Researcher: The target is a peptidase A2 domain-containing protein from candidate division MSBL1: MDYDKDYFSKKPAPFLEVEISDPKSIQTTSEDAILDSGSFISTIPPHIAEELPLTIRGNPIPIYGELKETVYVCLSFLEFSFYKRIALWKLPKGHAVIGRDILNELKVVLDGKNFNFEIIDC

The starting binder is a nanobody, numbered sequentially rather than by an antibody scheme: QVKLEESGGGLVQAGGSLRLSCAASGSVSAIDFTGWFRQAPGKEREFVADILSEDGRTYYADSVKGRFTIYRDNYKNTVYLQMNSLKPEDTAVYYCNAFSGRLNGIYWGQGTQVTVSS

Predicted structure:
């Protein structure tokens, strides 16, 4: 018997659309990103780096025992822009991750009771 | 904050050489990479080369590979661009830039003119 399931009926999670660009150009692309305080670094799917394109730079970093290539990006959402070195990581759902490298510069309120969240400037 | 100061531009004949310098000051330990872009009249600013602070790995635009060499002097906090076999199409304003994830920013110099006469 097949499941008929959508994302929000399983375990709703805080997602928002982010814009990703080479930090030295105006070309951007968009991707959905999960807020994940369990991740020490932000990530984007590798196909985003091909679309822009981005240059892979620096030594790969270990994430859960696997070496991941890194890129330098401008990552923007709402009124915020972040210039960060992030990892390329292909997750099953094809989404990006906003990790603690960005989250530690923000105040975020998660309201799991109402399945919403707020990002506050201060 | 990071401040970048370019020098070494000028007029040179085709086939000649120049060395550009980019001296960094301020929070220089926070720089992830330093490099060069150039902008010719009527064209978009284009990547030339950069060098990573972490391991000294270098990257070059295809148009300059084999002719230009980027390197750094960590004691002087200065990045150099050695430009050999210069062509008239290398004529541009050359901009130093630096990227810092720690400072959440990109920094640019004022630019230095390079003119290659035929």
């Amino acid at each position: 018997m097949d499941y008929d399931k959508d994302y929000f009926s399983k375990k709703p999670a805080p997602f928002l659309e982010v814009e990703i660009s080479d930090p030295k150009s105006i070309q951007t692309t968009s991707e959905d990103a999960i807020l994940d305080s369990g991740s020490f670094i932000s990530t984007i799917p590798p196909h985003i780096a091909e679309e822009l394109p981005l240059t892979i730079r620096g030594n790969p970093i270990p994430i859960y025992g696997e070496l991941k290539e890194t890129v330098y990006v401008c990552l923007s959402f709402l009124e915020f822009s972040f210039y960060k070195r992030i990892a390329l990581w292909k997750l099953p759902k094809g989404h990006a991750v906003i990790g603690r490298d960005i989250l530690n510069e923000l105040k975020v309120v998660l309201d799991g009771k109402n399945f919403n969240f707020e990002i506050i400037d201060c | 904050q990071v401040k970048l100061e370019e020098s070494g531009g000028g007029l040179v004949q085709a086939g000649g050489s120049l060395r550009l310098s980019c001296a960094a000051s301020g929070s220089v330990s926070a720089i992830d990479f330093t490099g060069w872009f150039r902008q010719a009249p009527g064209k978009e600013r284009e990547f030339v080369a950069d060098i990573l602070s972490e391991d000294g790995r270098t990257y070059y635009a295809d148009s300059v590979k084999g002719r230009f060499t980027i390197y750094r002097d960590n004691y002087k906090n200065t990045v150099y661009l050695q430009m050999n076999s210069l062509k008239p199409e290398d004529t541009a304003v050359y901009y130093c830039n630096a990227f810092s994830g720690r400072l959440n920013g990109i920094y640019w110099g004022q630019g230095t003119q390079v003119t290659v006469s035929s």

Where do they meet?

Modeller: On target strands bearing Tyr72 and Ser81 to Arg85, and loops bearing Pro23, Lys24 and Thr55 to Asn59. Every structure and outcome here is a computational prediction, with no assay behind it. Each variant is compared with the template, the best design so far.

Researcher: In the binder's CDR3, Asn97 hydrogen-bonds to target Lys24, and Ser100 grazes target Tyr83. Is N97R with S100N stronger, weaker or unchanged?

Modeller: Weaker, as predicted, with no reliable pose. Arginine may repel the lysine, though either mutation could be responsible.

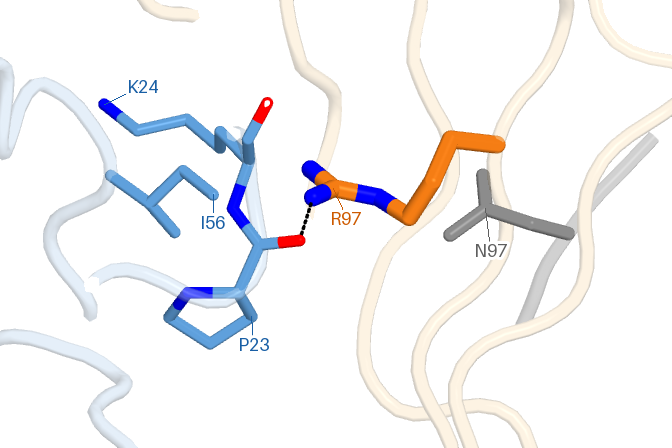
N97R near target Pro23, Lys24 and Ile56, with the old side chain gray, the new orange and the target blue. Only one of the repeated predictions is pictured each time, with dashes for its possible hydrogen bonds; the discussion ignores those that don't recur across predictions.

Researcher: CDR1's Phe33 lies against target Lys24 and Tyr72, and CDR3's Gly105 brushes target Tyr83. Does F33L with G105V weaken the interaction?

Modeller: Yes, the modelled interaction weakens, and its geometry is uncertain. Leucine lacks the flat ring, and valine may restrict the loop.

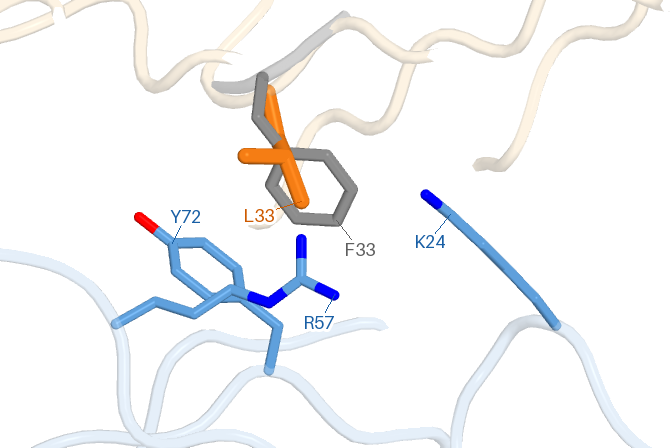
F33L near target Lys24, Arg57 and Tyr72.

Researcher: Take F33W with N104A. CDR3's Asn104 hydrogen-bonds to the target backbone at Ser81 and Tyr83 and touches Phe82. Does binding drop?

Modeller: Yes, predicted binding drops, without a dependable placement. Alanine cannot form those side-chain bonds, and tryptophan may be too bulky.

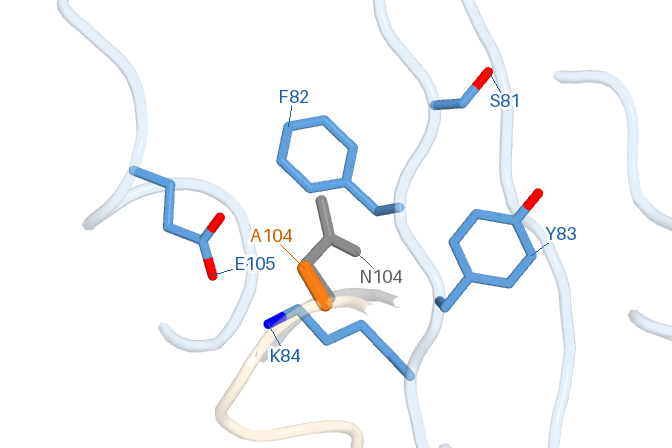
N104A near target Ser81 to Lys84 and Glu105.

Researcher: In CDR2, Asp50 forms salt bridges with target Lys24 and Arg57, while Tyr59 rests on target Thr55 and Arg57. Is binding lower or higher after D50N with Y59D?

Modeller: Much higher in the prediction, so this becomes the template. Asp59 pairs with target Lys24, while Asn50 only skims Lys24 and Ile56. Binder Phe47 gains contact with that lysine, binder Asn97 loses its hydrogen bond to it, and binder Phe33 shifts from it toward target Pro23 and Ile56. The relocated negative charge may suit the lysine better, but neither mutation appears alone.

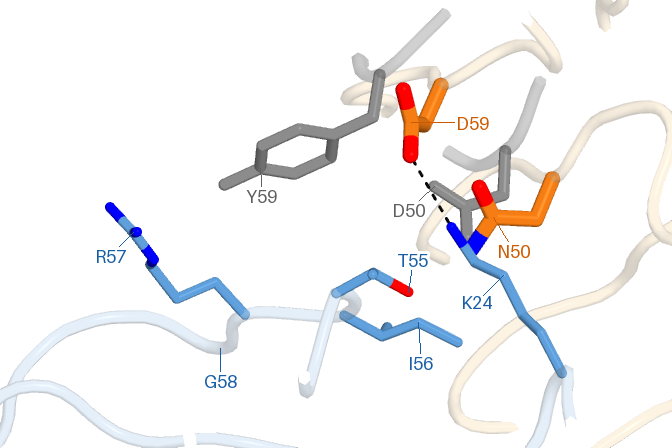
Y59D and D50N near target Lys24 and Thr55 to Gly58.

Researcher: CDR2's Leu52 lightly touches target Ile56 and Arg57, and binder Asn104 keeps its backbone partners. Does L52Y with N104I make a better binder?

Modeller: No, a far poorer one is predicted, with no trustworthy pose. Isoleucine cannot hydrogen-bond to the strand through its side chain, and tyrosine may crowd CDR2.

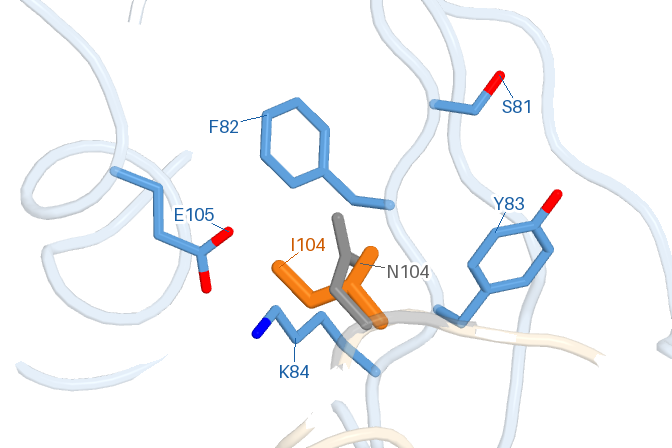
N104I near target Ser81 to Lys84 and Glu105.

Researcher: Binder Phe33 now contacts target Pro23, Ile56 and Tyr72, and Gly105 still brushes target Tyr83. Does F33M with G105V favour binding or disfavour it?

Modeller: It strongly disfavours computed binding, and the placement is unclear. Both variants carrying G105V also replace Phe33, so the effects cannot be separated.

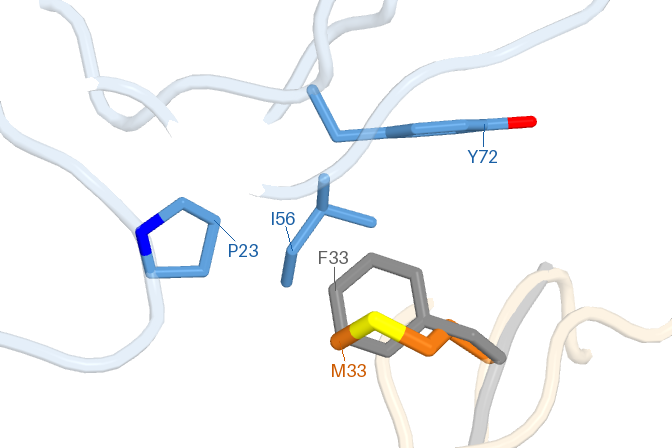
F33M near target Pro23, Ile56 and Tyr72.

Researcher: Binder Asn50 skims target Lys24 and Ile56, and the binder's own Arg57 hydrogen-bonds to the backbone of target Arg57. Is N50D with R57E stronger, weaker or unchanged?

Modeller: Stronger by prediction, and both mutations enter the template. Asp50 regains salt bridges with target Lys24 and Arg57, and Glu57 bonds to that arginine through its own backbone. Binder Leu52 reaches target Tyr72, while Phe33 leaves target Pro23 and Ile56. A more acidic CDR2 plausibly complements this basic patch.

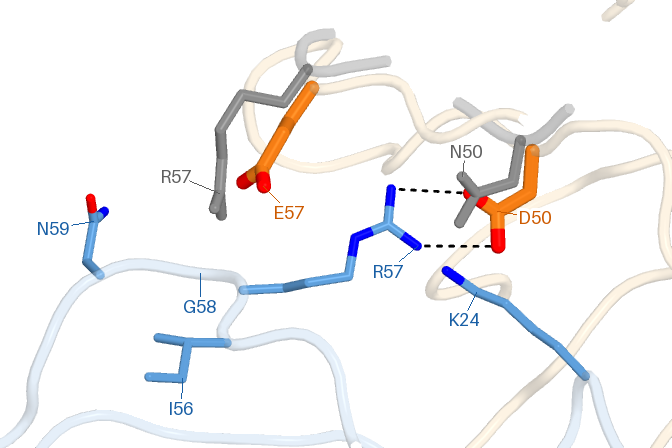
R57E and N50D near target Lys24 and Ile56 to Asn59.

Researcher: Binder Asn104 holds the target strand, and CDR3's Ile106 leans on target Tyr83. Does N104F with I106W weaken the interaction?

Modeller: Yes, greatly, in the model, and no convincing complex emerges. Two large rings may not fit, and phenylalanine gives up asparagine's hydrogen bonds.

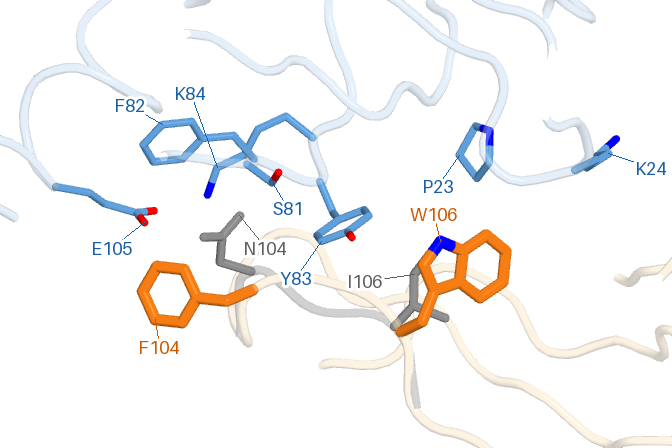
N104F and I106W near target Pro23, Lys24, Ser81 to Lys84 and Glu105.

Researcher: CDR2's Ser53 has no lasting partner, while Glu54 hydrogen-bonds to target Asn59 and pairs with Arg85. Does binding drop with S53F and E54D?

Modeller: No, predicted binding holds steady, and the template stays. Phe53 finds no partner either, and the shorter Asp54 merely grazes target Asn59. The lost salt bridge seems dispensable here, though the contacts don't show why.

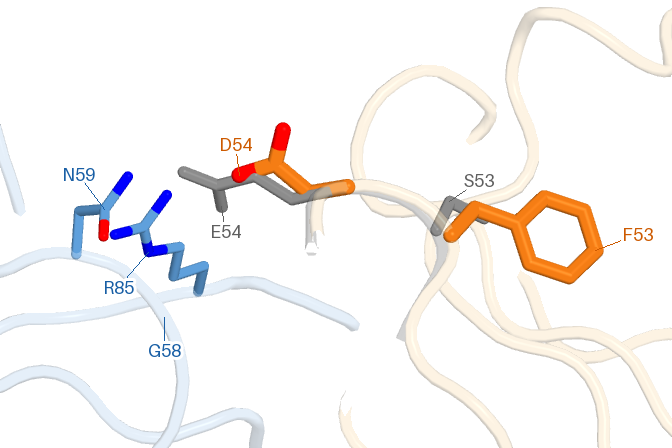
E54D and S53F near target Gly58, Asn59 and Arg85.

Researcher: From those same Glu54 contacts, with binder Ile106 against target Tyr83, is binding lower or higher after E54D with I106P?

Modeller: Far lower, as computed, with the pose unresolved. Since E54D is tolerated alongside S53F, suspicion falls on proline, which may distort CDR3.

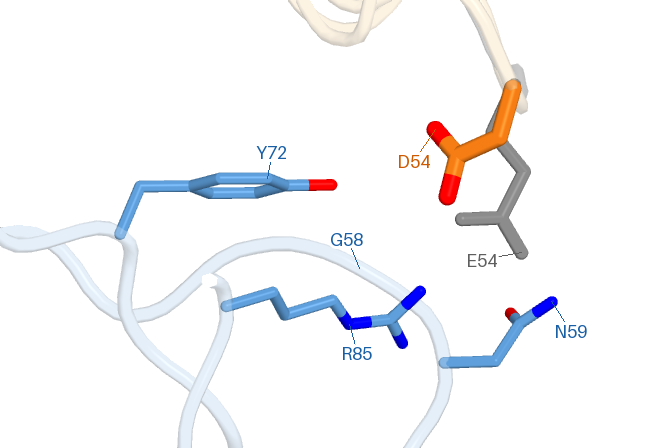
E54D near target Gly58, Asn59, Tyr72 and Arg85.

Researcher: Binder Phe33 now rests on target Tyr72, and Asn104 still bonds to the target strand. Is F33I with N104D better than the template?

Modeller: No, it is predicted to be much poorer and has no settled position. Aspartate resembles asparagine but cannot donate a side-chain hydrogen bond to a backbone carbonyl. Losing the ring at 33 may also matter.

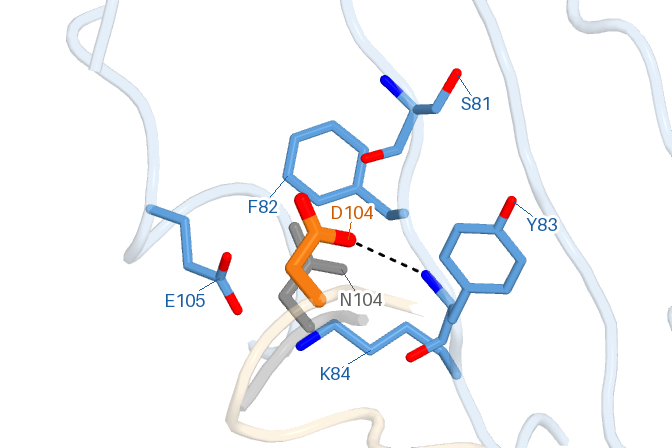
N104D near target Ser81 to Lys84 and Glu105.

Researcher: CDR1's Asp32 touches target Tyr72, and binder Asp50 bridges target Lys24 and Arg57. Does D32T with D50Y favour binding?

Modeller: It heavily disfavours modelled binding, leaving the arrangement in doubt. Removing two acids probably weakens attraction to this basic surface.

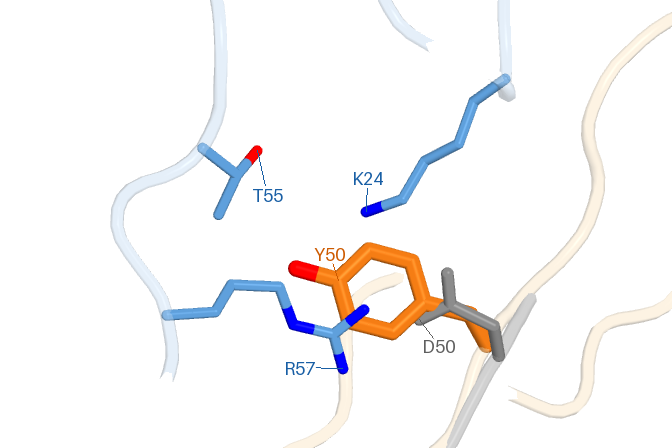
D50Y near target Lys24, Thr55 and Arg57.

Researcher: Binder Leu52 sits against target Arg57 and Tyr72, and Asp59 pairs with target Lys24. Is L52Q with D59Q stronger, weaker or unchanged?

Modeller: Much weaker in the prediction, with no credible pose. The glutamines replace a hydrophobic side chain and a charged one, and either loss could hurt.

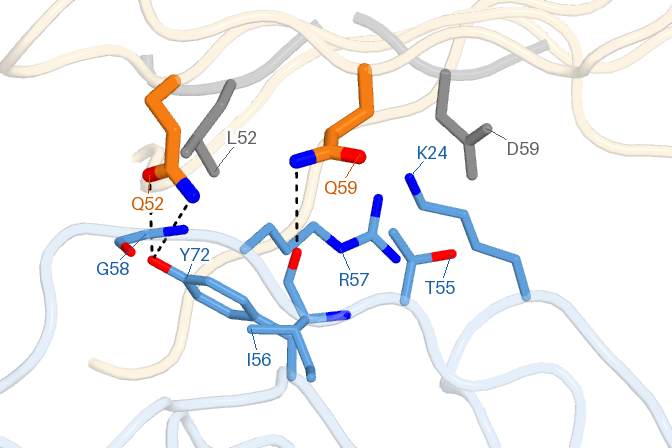
D59Q and L52Q near target Lys24, Thr55 to Gly58 and Tyr72.

Researcher: Binder Asp50 has its salt bridges, and CDR2's Thr58 just reaches target Arg57. Does D50Y with T58A weaken the interaction?

Modeller: Yes, the computed interaction weakens. Tyr50 lies on target Ile56, and Ala58 has no steady partner. The salt bridges from binder positions 50 and 59 both disappear, and new contacts from binder Phe33 to target Pro23 and Ile56 apparently cannot compensate.

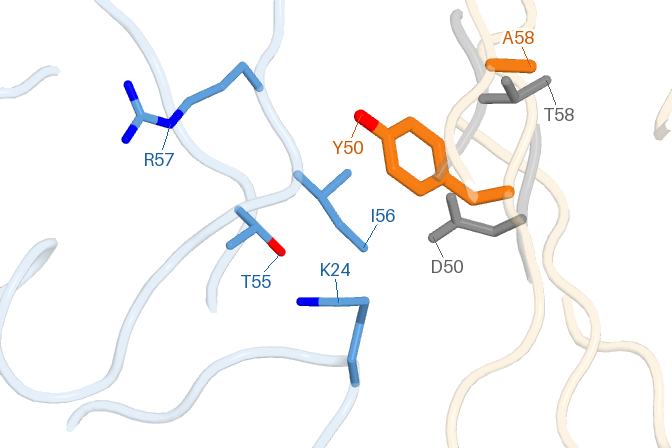
D50Y and T58A near target Lys24 and Thr55 to Arg57.

Researcher: With binder Thr58 grazing target Arg57 and Ile106 on target Tyr83, does binding drop after T58D with I106E?

Modeller: Yes, predicted binding drops sharply. Asp58 finds no stable partner, and Glu106 still lies against target Tyr83. The contacts explain little, but a charge may be costly against that ring.

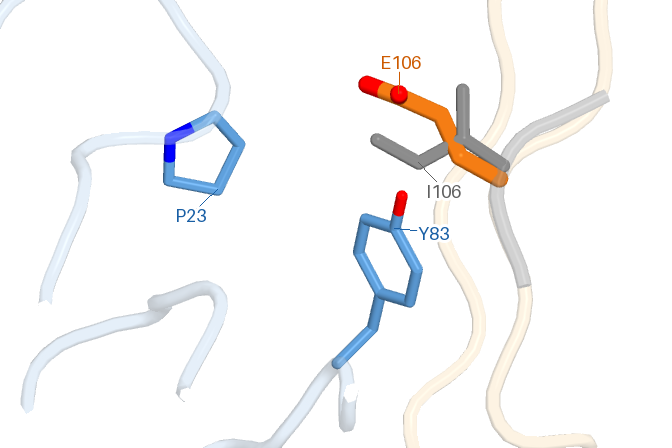
I106E near target Pro23 and Tyr83.

Researcher: CDR3's Phe99 nestles among target Pro23, Tyr72, Tyr83 and Lys84, and binder Asp50 keeps its charged partners. Is binding lower or higher after D50G with F99Y?

Modeller: Much lower in the model, with no firm placement. Glycine forfeits the salt bridges, and tyrosine's hydroxyl may not fit that largely hydrophobic pocket.

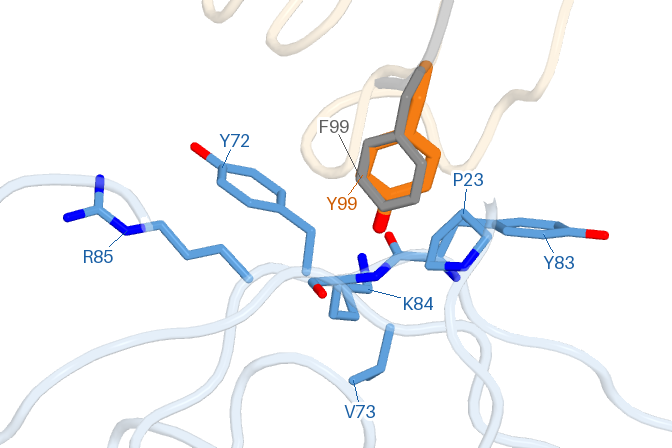
F99Y near target Pro23, Tyr72, Val73 and Tyr83 to Arg85.

Researcher: Binder Asp32 touches target Tyr72, and Glu57's backbone bonds to target Arg57. Does D32W with E57K make a better binder?

Modeller: No, a far poorer one by prediction, and its pose is uncertain. Lysine may be repelled by the target's arginine, and tryptophan adds bulk while removing another acid.

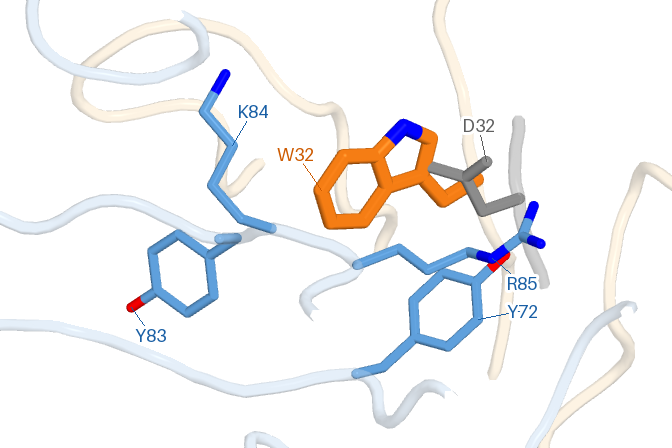
D32W near target Tyr72 and Tyr83 to Arg85.

Researcher: CDR2's Asp55 has no steady partner, and the backbone of CDR3's Gly101 hydrogen-bonds to target Lys84. Does D55N with G101D favour binding or disfavour it?

Modeller: It strongly favours predicted binding, giving a new template. Asp101 keeps the backbone bond, lies along target Lys84, forms a salt bridge with it and bonds to target Arg85's backbone. Asn55 hydrogen-bonds to target Asn59, and binder Glu57 gains a bond to target Gly58's backbone. Both mutations add contacts, so neither gets sole credit.

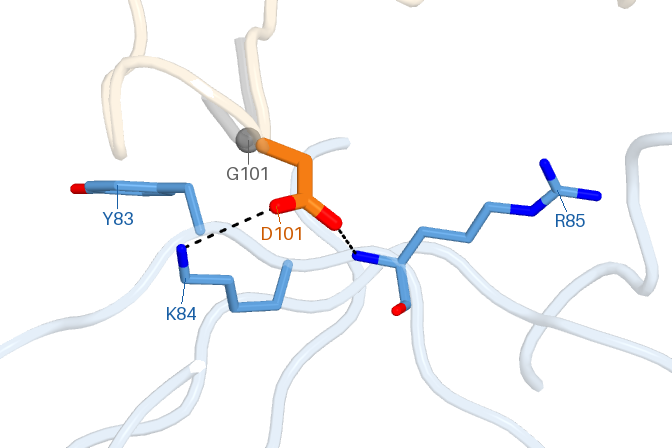
G101D near target Tyr83, Lys84 and Arg85.

Researcher: Which design is best overall?

Modeller: That one, carrying D55N, R57E, Y59D and G101D, with Asp50 restored. It is predicted to bind far better than the start, through a confidently modelled interface: QVKLEESGGGLVQAGGSLRLSCAASGSVSAIDFTGWFRQAPGKEREFVADILSENGETDYADSVKGRFTIYRDNYKNTVYLQMNSLKPEDTAVYYCNAFSDRLNGIYWGQGTQVTVSS

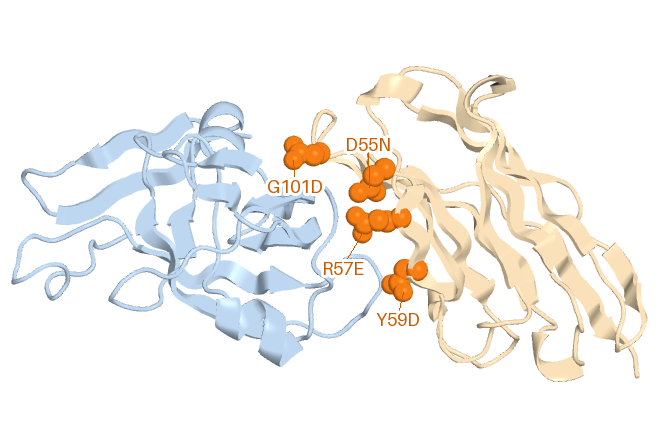
The final complex, target pale blue and binder pale orange, with side chains that differ from the start as orange spheres.

Researcher: What does this target want from a binder?

Modeller: The predictions favour acids placed to meet its basic residues: binder Asp50 and Asp59 at target Lys24, Asp50 also at target Arg57, and Asp101 at target Lys84. They favour Glu57 and Asn55 along the target's Arg57 to Asn59 loop, and asparagine's amide at binder position 104 against the target strand. Binder Phe33, Leu52, Phe99 and Ile106 supply hydrophobic contact around target Pro23, Tyr72 and Tyr83, while binder positions 53 and 54 look more tolerant.

Because mutations come in pairs, individual roles remain inferences. Still, the predictions argue against positive charges near the basic patch, acids added without a partner, tyrosine at binder position 50, and replacing Phe33, Asn104 or the other hydrophobic contact residues.